The target is lipoprotein NlpI from Gammaproteobacteria, or a portion of it: MIFSQALAIRPDMPEVFNYLGIYLTQAGNFDAAYEAFDSVLELDPTYNYAHLNRGIALYYGGRAKLAAR

The starting antibody Fv, with each chain numbered sequentially: VH: QVQLVQSGAEVKKPGSSVKVSCKASGGSSTFTAFPISWVRQAPGQGLEWMGGILLLVDATNYAQKFQGRVTITADESTSTAYMELSSLRSEDTAVYYCARHRLGGDDHVWGQGTTVTVSS VL: DIQMTQSPSSVSTSVGDRVTITCRASQDTFYRLAWYQQKPGKAPKLLIYDATNLASGVPSRFSGSGSGTDFTLTISTLQPEDFATYYCQQRLQYPLTFGGGTKVDIK

Co-folded model of the target and the binder:
């Protein structure tokens, strides 16, 4: 898979995970977006907007689960 | 600096299809790592997002209005994205743009636009 | 879909004036909003990304403000080259919808 190959080439670049997280948020895959932003923060805890982006993903992920109850 | 160069103007009959190309050139950016969006603008009207592709994760997304009529593809080896719109109608007459945007940054560029005219 | 309502649809103004354009989203877009300038016959040009960040090469008389659902583009001192149509776009969720546009014309 192209995604797996890209991550294998650049696993230590927070930009790759941030970019992926933003796309996953746009596409509505909030759980995967959250994981991508976690990876950003593991590599660089001060990455611009990463905390907010992870919070957005968590917020929308929680809304989806709430609707299922 | 990245540039997006689109294919030339097209005149089409109703019911046919059009395929517009968008070639990325220049700069050091990896083509697959940036989403390519397609946006159209009918004469005298505003901008309308049609869909996009991100090759990094082999994903395409379409606005519901165009679902079933639009196909967006890309070729990494030529750094070219394509948008094909089928079952053309007169209201599909527009300028079609491709655009690339680095999420979270200002590296954003638009192609020059491709005029598609649908007339009988 | 997130709908973007842009106002005014047009404004007649003079060089040197302050121009304010607003954009309202139908739901929270947080900071994920862009502003574009478009001149006749040309592709749009990015002015502002992520609500407040000035794109490279854009003059400092342009500024963006707001978050969530209400956003503003301001031109502090209008120049002759600023007569154009301006669009907002939310970039939070697909489809990445645009506002209806604001045409800034000479008075």
């Amino acid at each position: 898979m192209i995604f797996s190959q890209a991550l294998a080439i650049r696993p230590d670049m927070p930009e790759v995970f941030n970019y992926l997280g933003i796309y996953l948020t746009q596409a509505g895959n909030f759980d995967a977006a959250y994981e991508a932003f976690d990876s950003v923060l593991e590599l660089d805890p001060t990455y611009n907007y990463a905390h907010l982006n992870r919070g957005i993903a968590l917020y929308y992920g929680g809304r989806a689960k709430l609707a299922a109850r | 600096q990245v540039q997006l160069v689109q294919s030339g103007a097209e005149v089409k009959k109703p019911g046919s299809s059009v395929k517009v190309s968008c070639k990325a050139s220049g700069g050091s950016s990896t083509f697959t790592a940036f989403p390519i969006s397609w946006v159209r603008q009918a004469p005298g009207q505003g901008l309308e997002w049609m869909g996009g592709i991100l090759l990094l994760v082999d994903a395409t997304n379409y606005a519901q209005k165009f679902q079933g009529r639009v196909t967006i593809t890309a070729d990494e080896s030529t750094s070219t994205a394509y948008m094909e719109l089928s079952s053309l109608r007169s209201e599909d007459t527009a300028v079609y743009y491709c655009a690339r945007h680095r999420l979270g940054g200002d590296d954003h560029v638009w192609g020059q636009g491709t005029t598609v005219t649908v007339s009988s | 879909d997130i709908q973007m309502t842009q106002s005014p649809s047009s404004v007649s103004t003079s060089v040197g004036d302050r121009v304010t354009i607003t954009c309202r989203a139908s739901q929270d877009t947080f900071y994920r909003l862009a502003w574009y300038q478009q001149k006749p016959g040309k592709a749009p040009k990015l002015l502002i990304y992520d609500a407040t960040n000035l794109a490279s090469g854009v003059p400092s008389r342009f500024s963006g403000s707001g978050s969530g659902t209400d956003f503003t583009l301001t031109i502090s001192t209008l120049q002759p080259e600023d007569f154009a149509t301006y669009y907002c776009q939310q970039r939070l969720q697909y489809p990445l919808t645009f506002g209806g546009g604001t045409k800034v014309d000479i008075k």

All structures and effects described here are model predictions, untested by experiment.

The first design carries light Y94K, and its predicted affinity is greatly diminished versus the starting antibody. In CDR-L3, light Y94 lies against target Y23, Q26 and A27 and hydrogen-bonds to Q26, including backbone to backbone. The lysine variant cannot be placed reliably on the target, so its contacts are unknown, but a flexible, charged chain is plausibly a poor substitute for a flat ring. The starting antibody remains the template, the best design so far and the one that receives the next edit.

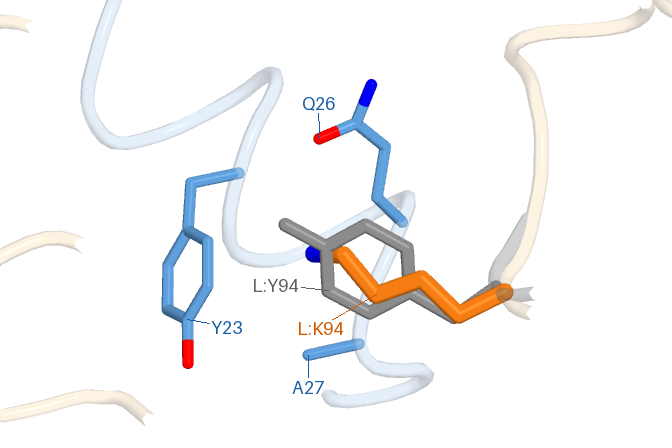
Light Y94K, laid onto the earlier design's pose, is shown beside target Y23, Q26 and A27, with the old side chain gray, the new one orange and target residues blue. In every panel, a dashed line is a polar contact in that particular model; the text counts only contacts that most of the models share.

Here heavy T32R and light Y94H together raise predicted binding. Light H94 preserves the tyrosine's packing and its backbone bond with target Q26, though not the additional hydrogen bond. In CDR-H1, where threonine had no stable partner, heavy R32 hydrogen-bonds to target Q5. The binder shifts, bringing heavy V57 onto target I2 and light R32 onto target I22, while light D28 loses its backbone bond to target Y60. Neither edit can be credited alone, and both enter the template.

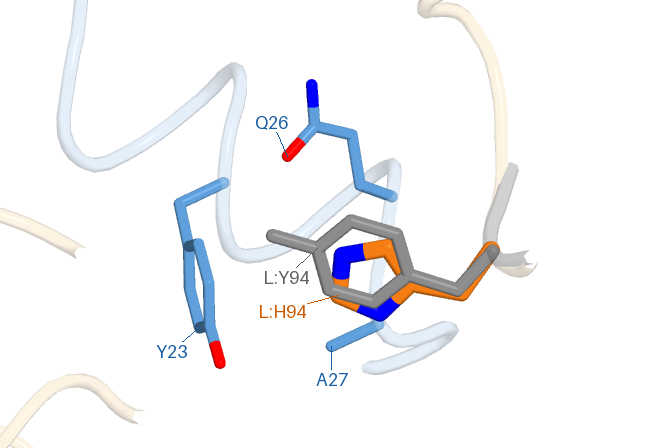
Light Y94H is shown with target Y23, Q26 and A27.

With heavy L54I, the binder is expected to bind less tightly. Both isomers rest on target Y23 from CDR-H2, but the surroundings rearrange: contacts appear with target V16, Y19 and L20, while those just made with I2 and I22 disappear. Branching nearer the backbone may seat the loop differently, although the contacts do not clearly explain the decline. Leucine stays.

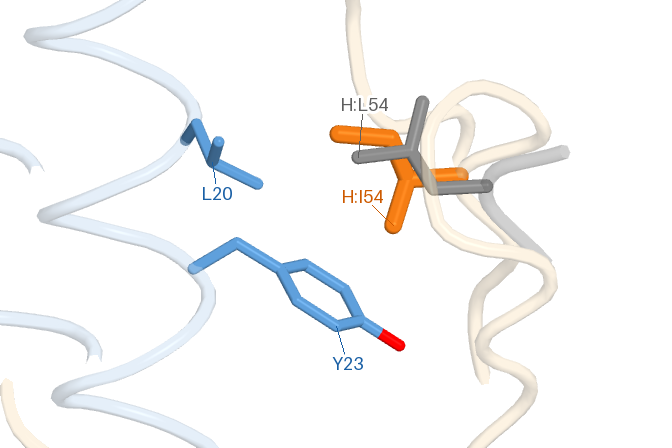
Heavy L54I is shown with target L20 and Y23.

Introducing heavy G104M with light R91Q brings a predicted improvement in binding. Heavy G104 in CDR-H3 only grazes target Y19, whereas methionine reaches R10 and E15, whose side chains offer aliphatic stretches despite their charged ends. Light Q91 keeps the backbone hydrogen bond to target Q26. Heavy L56 also meets target I9, and heavy G105 loses a backbone bond to target Y19. The added packing is a plausible cause, but the edits are not separated, and the template takes both.

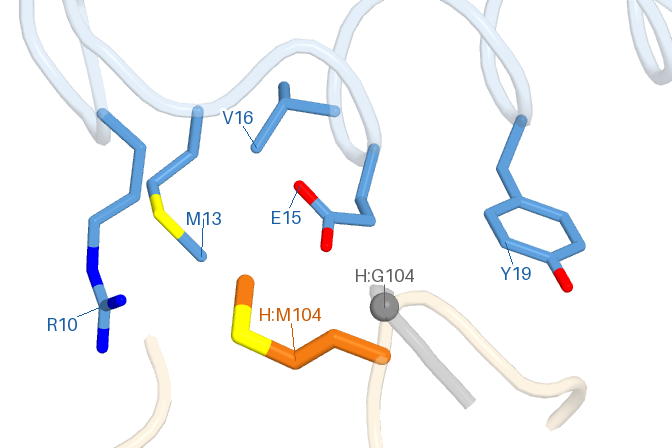
Heavy G104M is shown with target R10, M13, E15, V16 and Y19.

Variant heavy L103T is predicted to be affinity-preserving. This CDR-H3 leucine contacts target V16 in the template; threonine lies against Y19 instead, and light L92 picks up target Y60. A smaller, more polar residue thus seems acceptable, but with no clear advantage it is not carried forward.

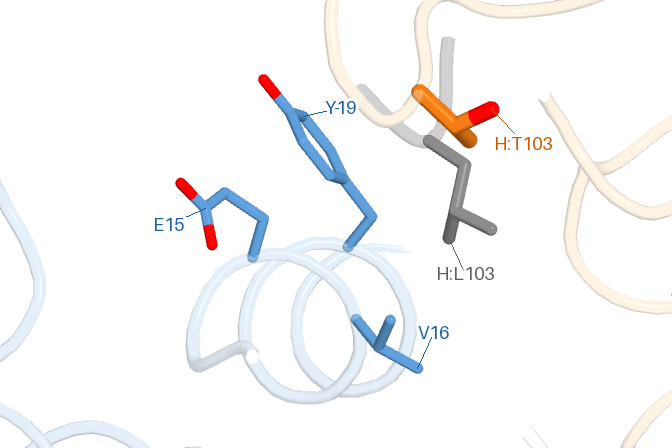
Heavy L103T is shown with target E15, V16 and Y19.

Judged against the template, light Y31V confers diminished predicted binding. From CDR-L1, the tyrosine spans target Y49, L52 and N53 and hydrogen-bonds to N53. Valine has neither the reach nor a polar group, and only brushes L52 and I56. Light R32 takes up a bond to target N53, and light F30 and L92 gain contacts with target Y59 and Y60, apparently without compensating. Tyrosine is retained.

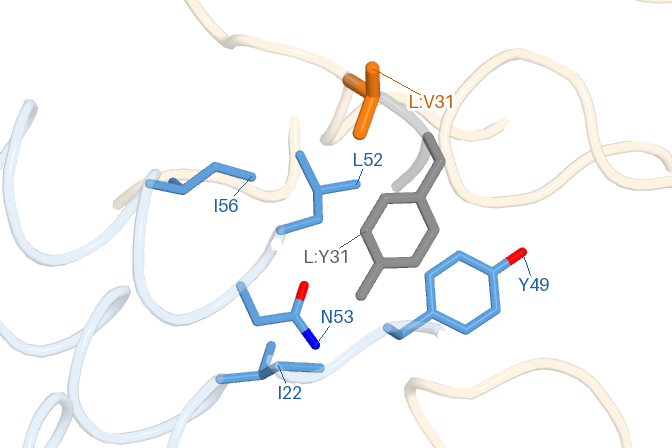
Light Y31V is shown with target I22, Y49, L52, N53 and I56.

For heavy L56G with light Y31P, predicted affinity is diminished versus the template. Glycine gives up the CDR-H2 leucine's packing on target Q5 and most of that on I9. Proline replaces the tyrosine's contacts, hydrogen bond included, with packing on target I56. The binder moves, gaining contacts at target Y19, I22 and Y49 but losing others, including the hydrogen bond from heavy N61 to target Y23. Either truncation could contribute, and neither is kept.

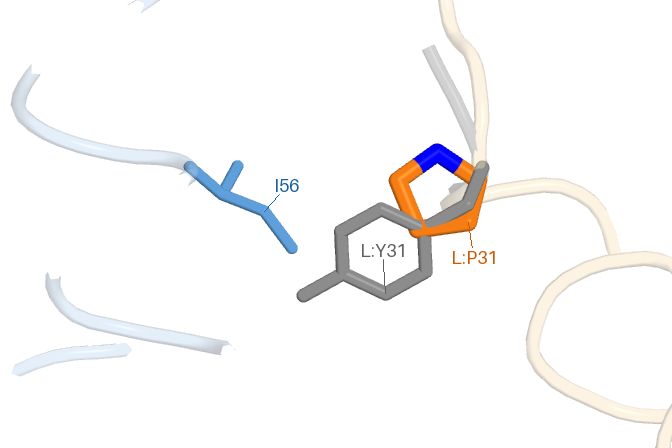
Light Y31P is shown near target I56, with the old binder laid onto the new pose.

Here heavy L54P and light L96F sharply lower predicted binding. The two leucines rest on target Y23 and Q26 respectively, and without them no dependable binding arrangement emerges. Proline may distort CDR-H2, or phenylalanine may crowd the contact between CDR-L3 and target Q26; this design cannot distinguish the two. The template is unchanged.

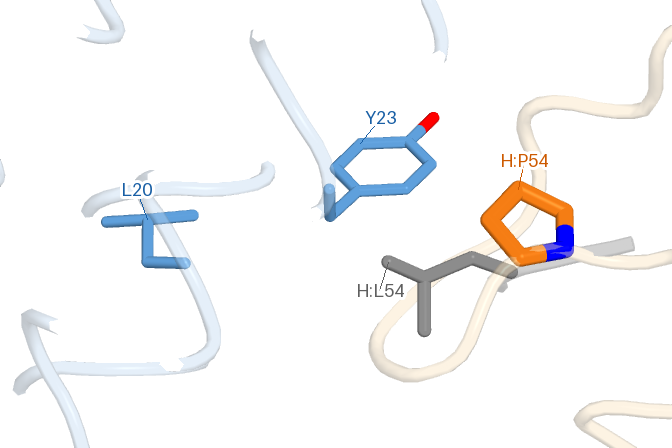
Heavy L54P is shown with target L20 and Y23.

With light Q93M, the binder is expected to bind more tightly. The CDR-L3 glutamine makes only glancing contact with target Q26, whereas methionine settles against target F30 and Y60, and neighboring light L92 also engages Y60. A flexible, sulfur-containing side chain suits aromatic surfaces, which probably outweighs the contacts lost at target I9 and I22. This single edit joins the template.

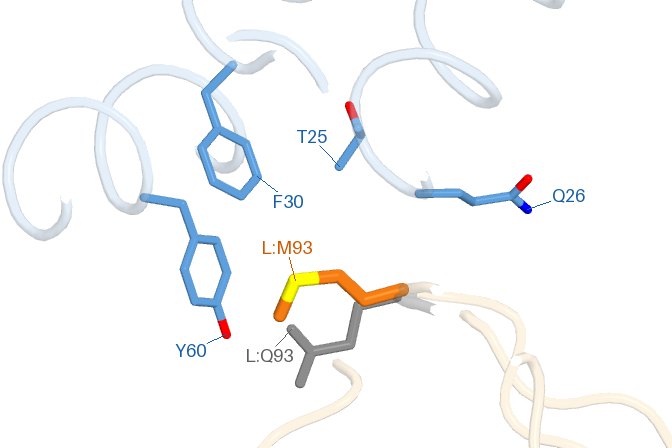
Light Q93M is shown with target T25, Q26, F30 and Y60.

Introducing light Y31W brings a large predicted decline in binding. Tryptophan still covers target Y49 and L52 and extends to I56, but loses both the packing and the hydrogen bond at N53. Added contacts elsewhere, with target I9 and I22, do not rescue it. Aromatic bulk therefore appears insufficient, and the tyrosine's shape and hydroxyl probably matter. The edit is discarded.

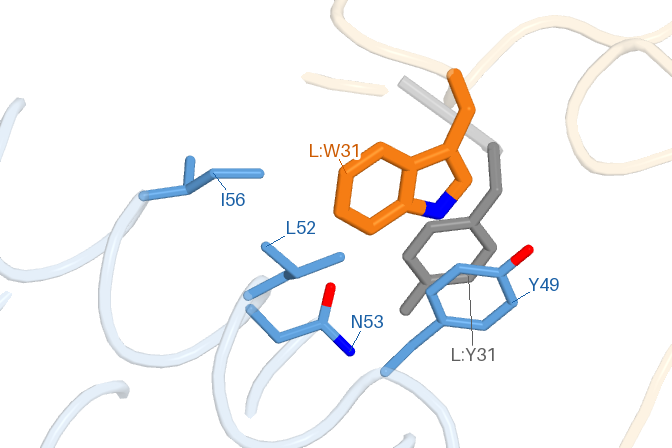
Light Y31W is shown with target Y49, L52, N53 and I56.

Variant heavy R102P is classed by the prediction as affinity-preserving. Both residues sit at the fringe of target Y19, although adjacent heavy L103 loses the contact it now makes with that ring. Removing a charge and constraining CDR-H3 costs little, presumably because the arginine contributes little directly. The template keeps arginine.

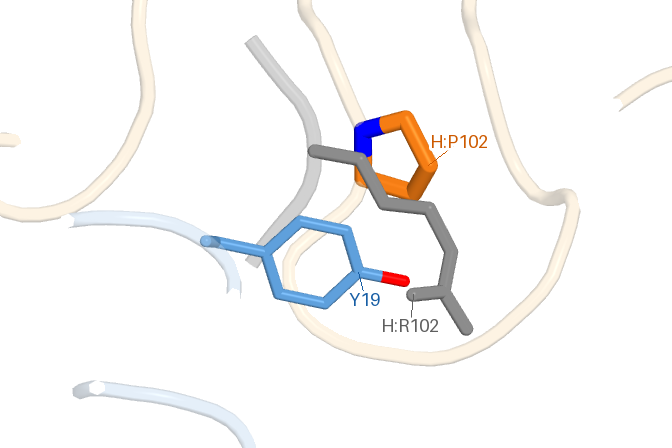
Heavy R102P is shown with target Y19.

Judged against the template, heavy N61M with light Q91H confers greatly diminished predicted binding. Heavy N61 in CDR-H2 hydrogen-bonds to target Y23, and light Q91 bonds through its backbone to target Q26. The variant's placement is too uncertain to assign contacts. Methionine cannot reproduce the amide's bond, and histidine might disturb CDR-L3, but their shares of the loss are unknown. Both edits are dropped.

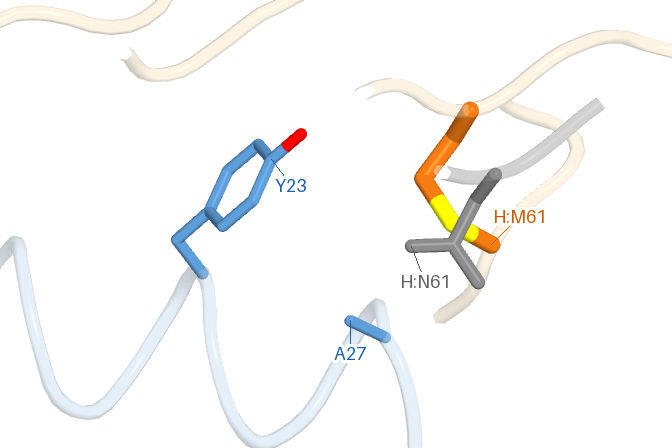
Heavy N61M is shown with target Y23 and A27.

For heavy L103F, predicted affinity is retained from the template. Phenylalanine lies against target Y19 as leucine does, with no other change in contacts. Since threonine is also tolerated, this position seems fairly indifferent to size and aromaticity. Leucine remains.

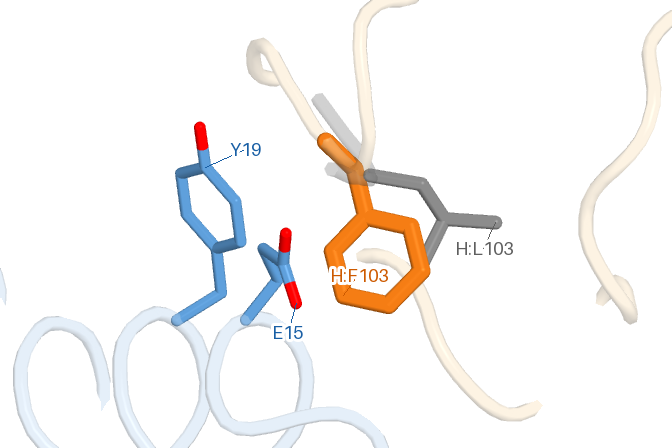
Heavy L103F is shown with target E15 and Y19.

Here heavy G52W and light L92N lower predicted binding. Tryptophan extends from CDR-H2 onto target A27, while asparagine exchanges the leucine's packing on target Y60 for a hydrogen bond. Heavy H101 and R102 gain interactions around target Y19 and Y23, but heavy A59 and light H94 both lose hold of Y23. Crowding near that ring or reduced nonpolar cover of Y60 could be responsible. The template stands.

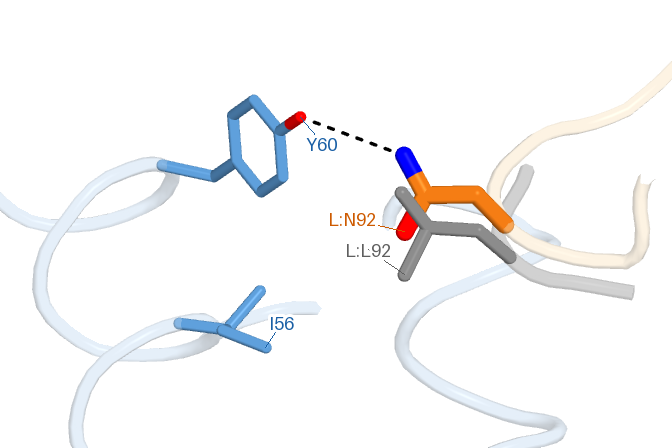
Light L92N is shown with target I56 and Y60.

With light Y31T, the binder is expected to bind far less tightly. Threonine has a hydroxyl but seems too short to use it here, and keeps no consistent contact with the target. Light R32 again bonds to target N53, heavy M104 reaches target Y49, and light D28 regains its backbone bond to target Y60, yet these do not appear to replace the tyrosine. The edit is set aside.

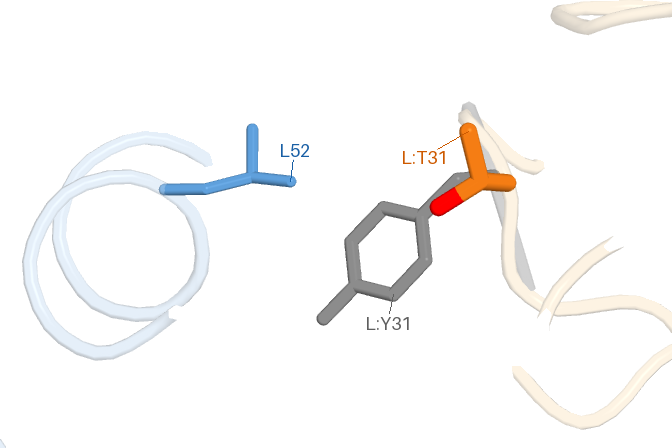
Light Y31T is shown near target L52, with the old binder laid onto the new pose.

Introducing heavy L54I with light R32K brings a large predicted decline in binding. Isoleucine again rests on target Y23. In CDR-L1, lysine hydrogen-bonds to target N53, where arginine only skirted I22 and Q26, and the heavy chain gains contacts with target A6 and I9. These gains leave the decline unexplained. Heavy L54I was unfavorable alone on an earlier template, so the lysine's own effect is uncertain. Neither edit is adopted.

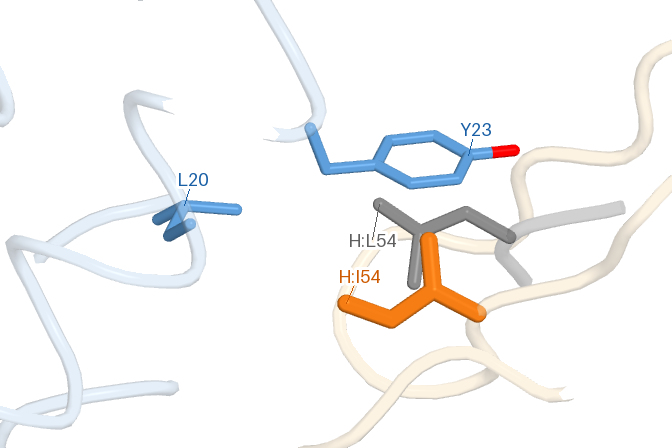
Heavy L54I is shown with target L20 and Y23.

The best design overall carries heavy T32R and G104M and light R91Q, Q93M and Y94H. It is predicted to bind far better than the starting antibody, with moderate confidence in the modelled interface.

Its sequence is: VH: QVQLVQSGAEVKKPGSSVKVSCKASGGSSTFRAFPISWVRQAPGQGLEWMGGILLLVDATNYAQKFQGRVTITADESTSTAYMELSSLRSEDTAVYYCARHRLMGDDHVWGQGTTVTVSS VL: DIQMTQSPSSVSTSVGDRVTITCRASQDTFYRLAWYQQKPGKAPKLLIYDATNLASGVPSRFSGSGSGTDFTLTISTLQPEDFATYYCQQQLMHPLTFGGGTKVDIK

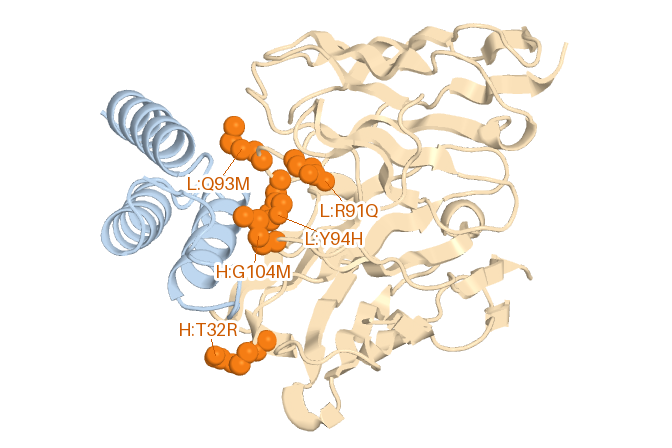
The final complex is shown with the target pale blue, the binder pale orange and the side chains that differ from the start as orange spheres.

The predictions favor a binder that surrounds target Y23 and Q26. Heavy P35, L54 and A59 pack against Y23, with leucine preferred to isoleucine at heavy 54 and an amide at heavy 61 supplying a hydrogen bond. Target Q26 takes backbone bonds from light 91 and 94 and packing from light L96. A ring, histidine or tyrosine, suits light 94, whereas lysine is strongly disfavored.

On the light-chain side, the clearest preference is for tyrosine at light 31, covering target Y49 and L52 while bonding to N53; smaller residues and tryptophan are best avoided. Nonpolar side chains suit the nearby surface, with light F30 on target I56, light L92 on target Y60, and light M93, the only edit predicted to help in isolation, on target F30 and Y60. In CDR-H3, methionine at heavy 104 reaches target E15, while heavy 102 and 103 tolerate the substitutions tried. The paired results also counsel caution over proline or added bulk near target Y23 and Q26, and over trading established packing for new hydrogen bonds.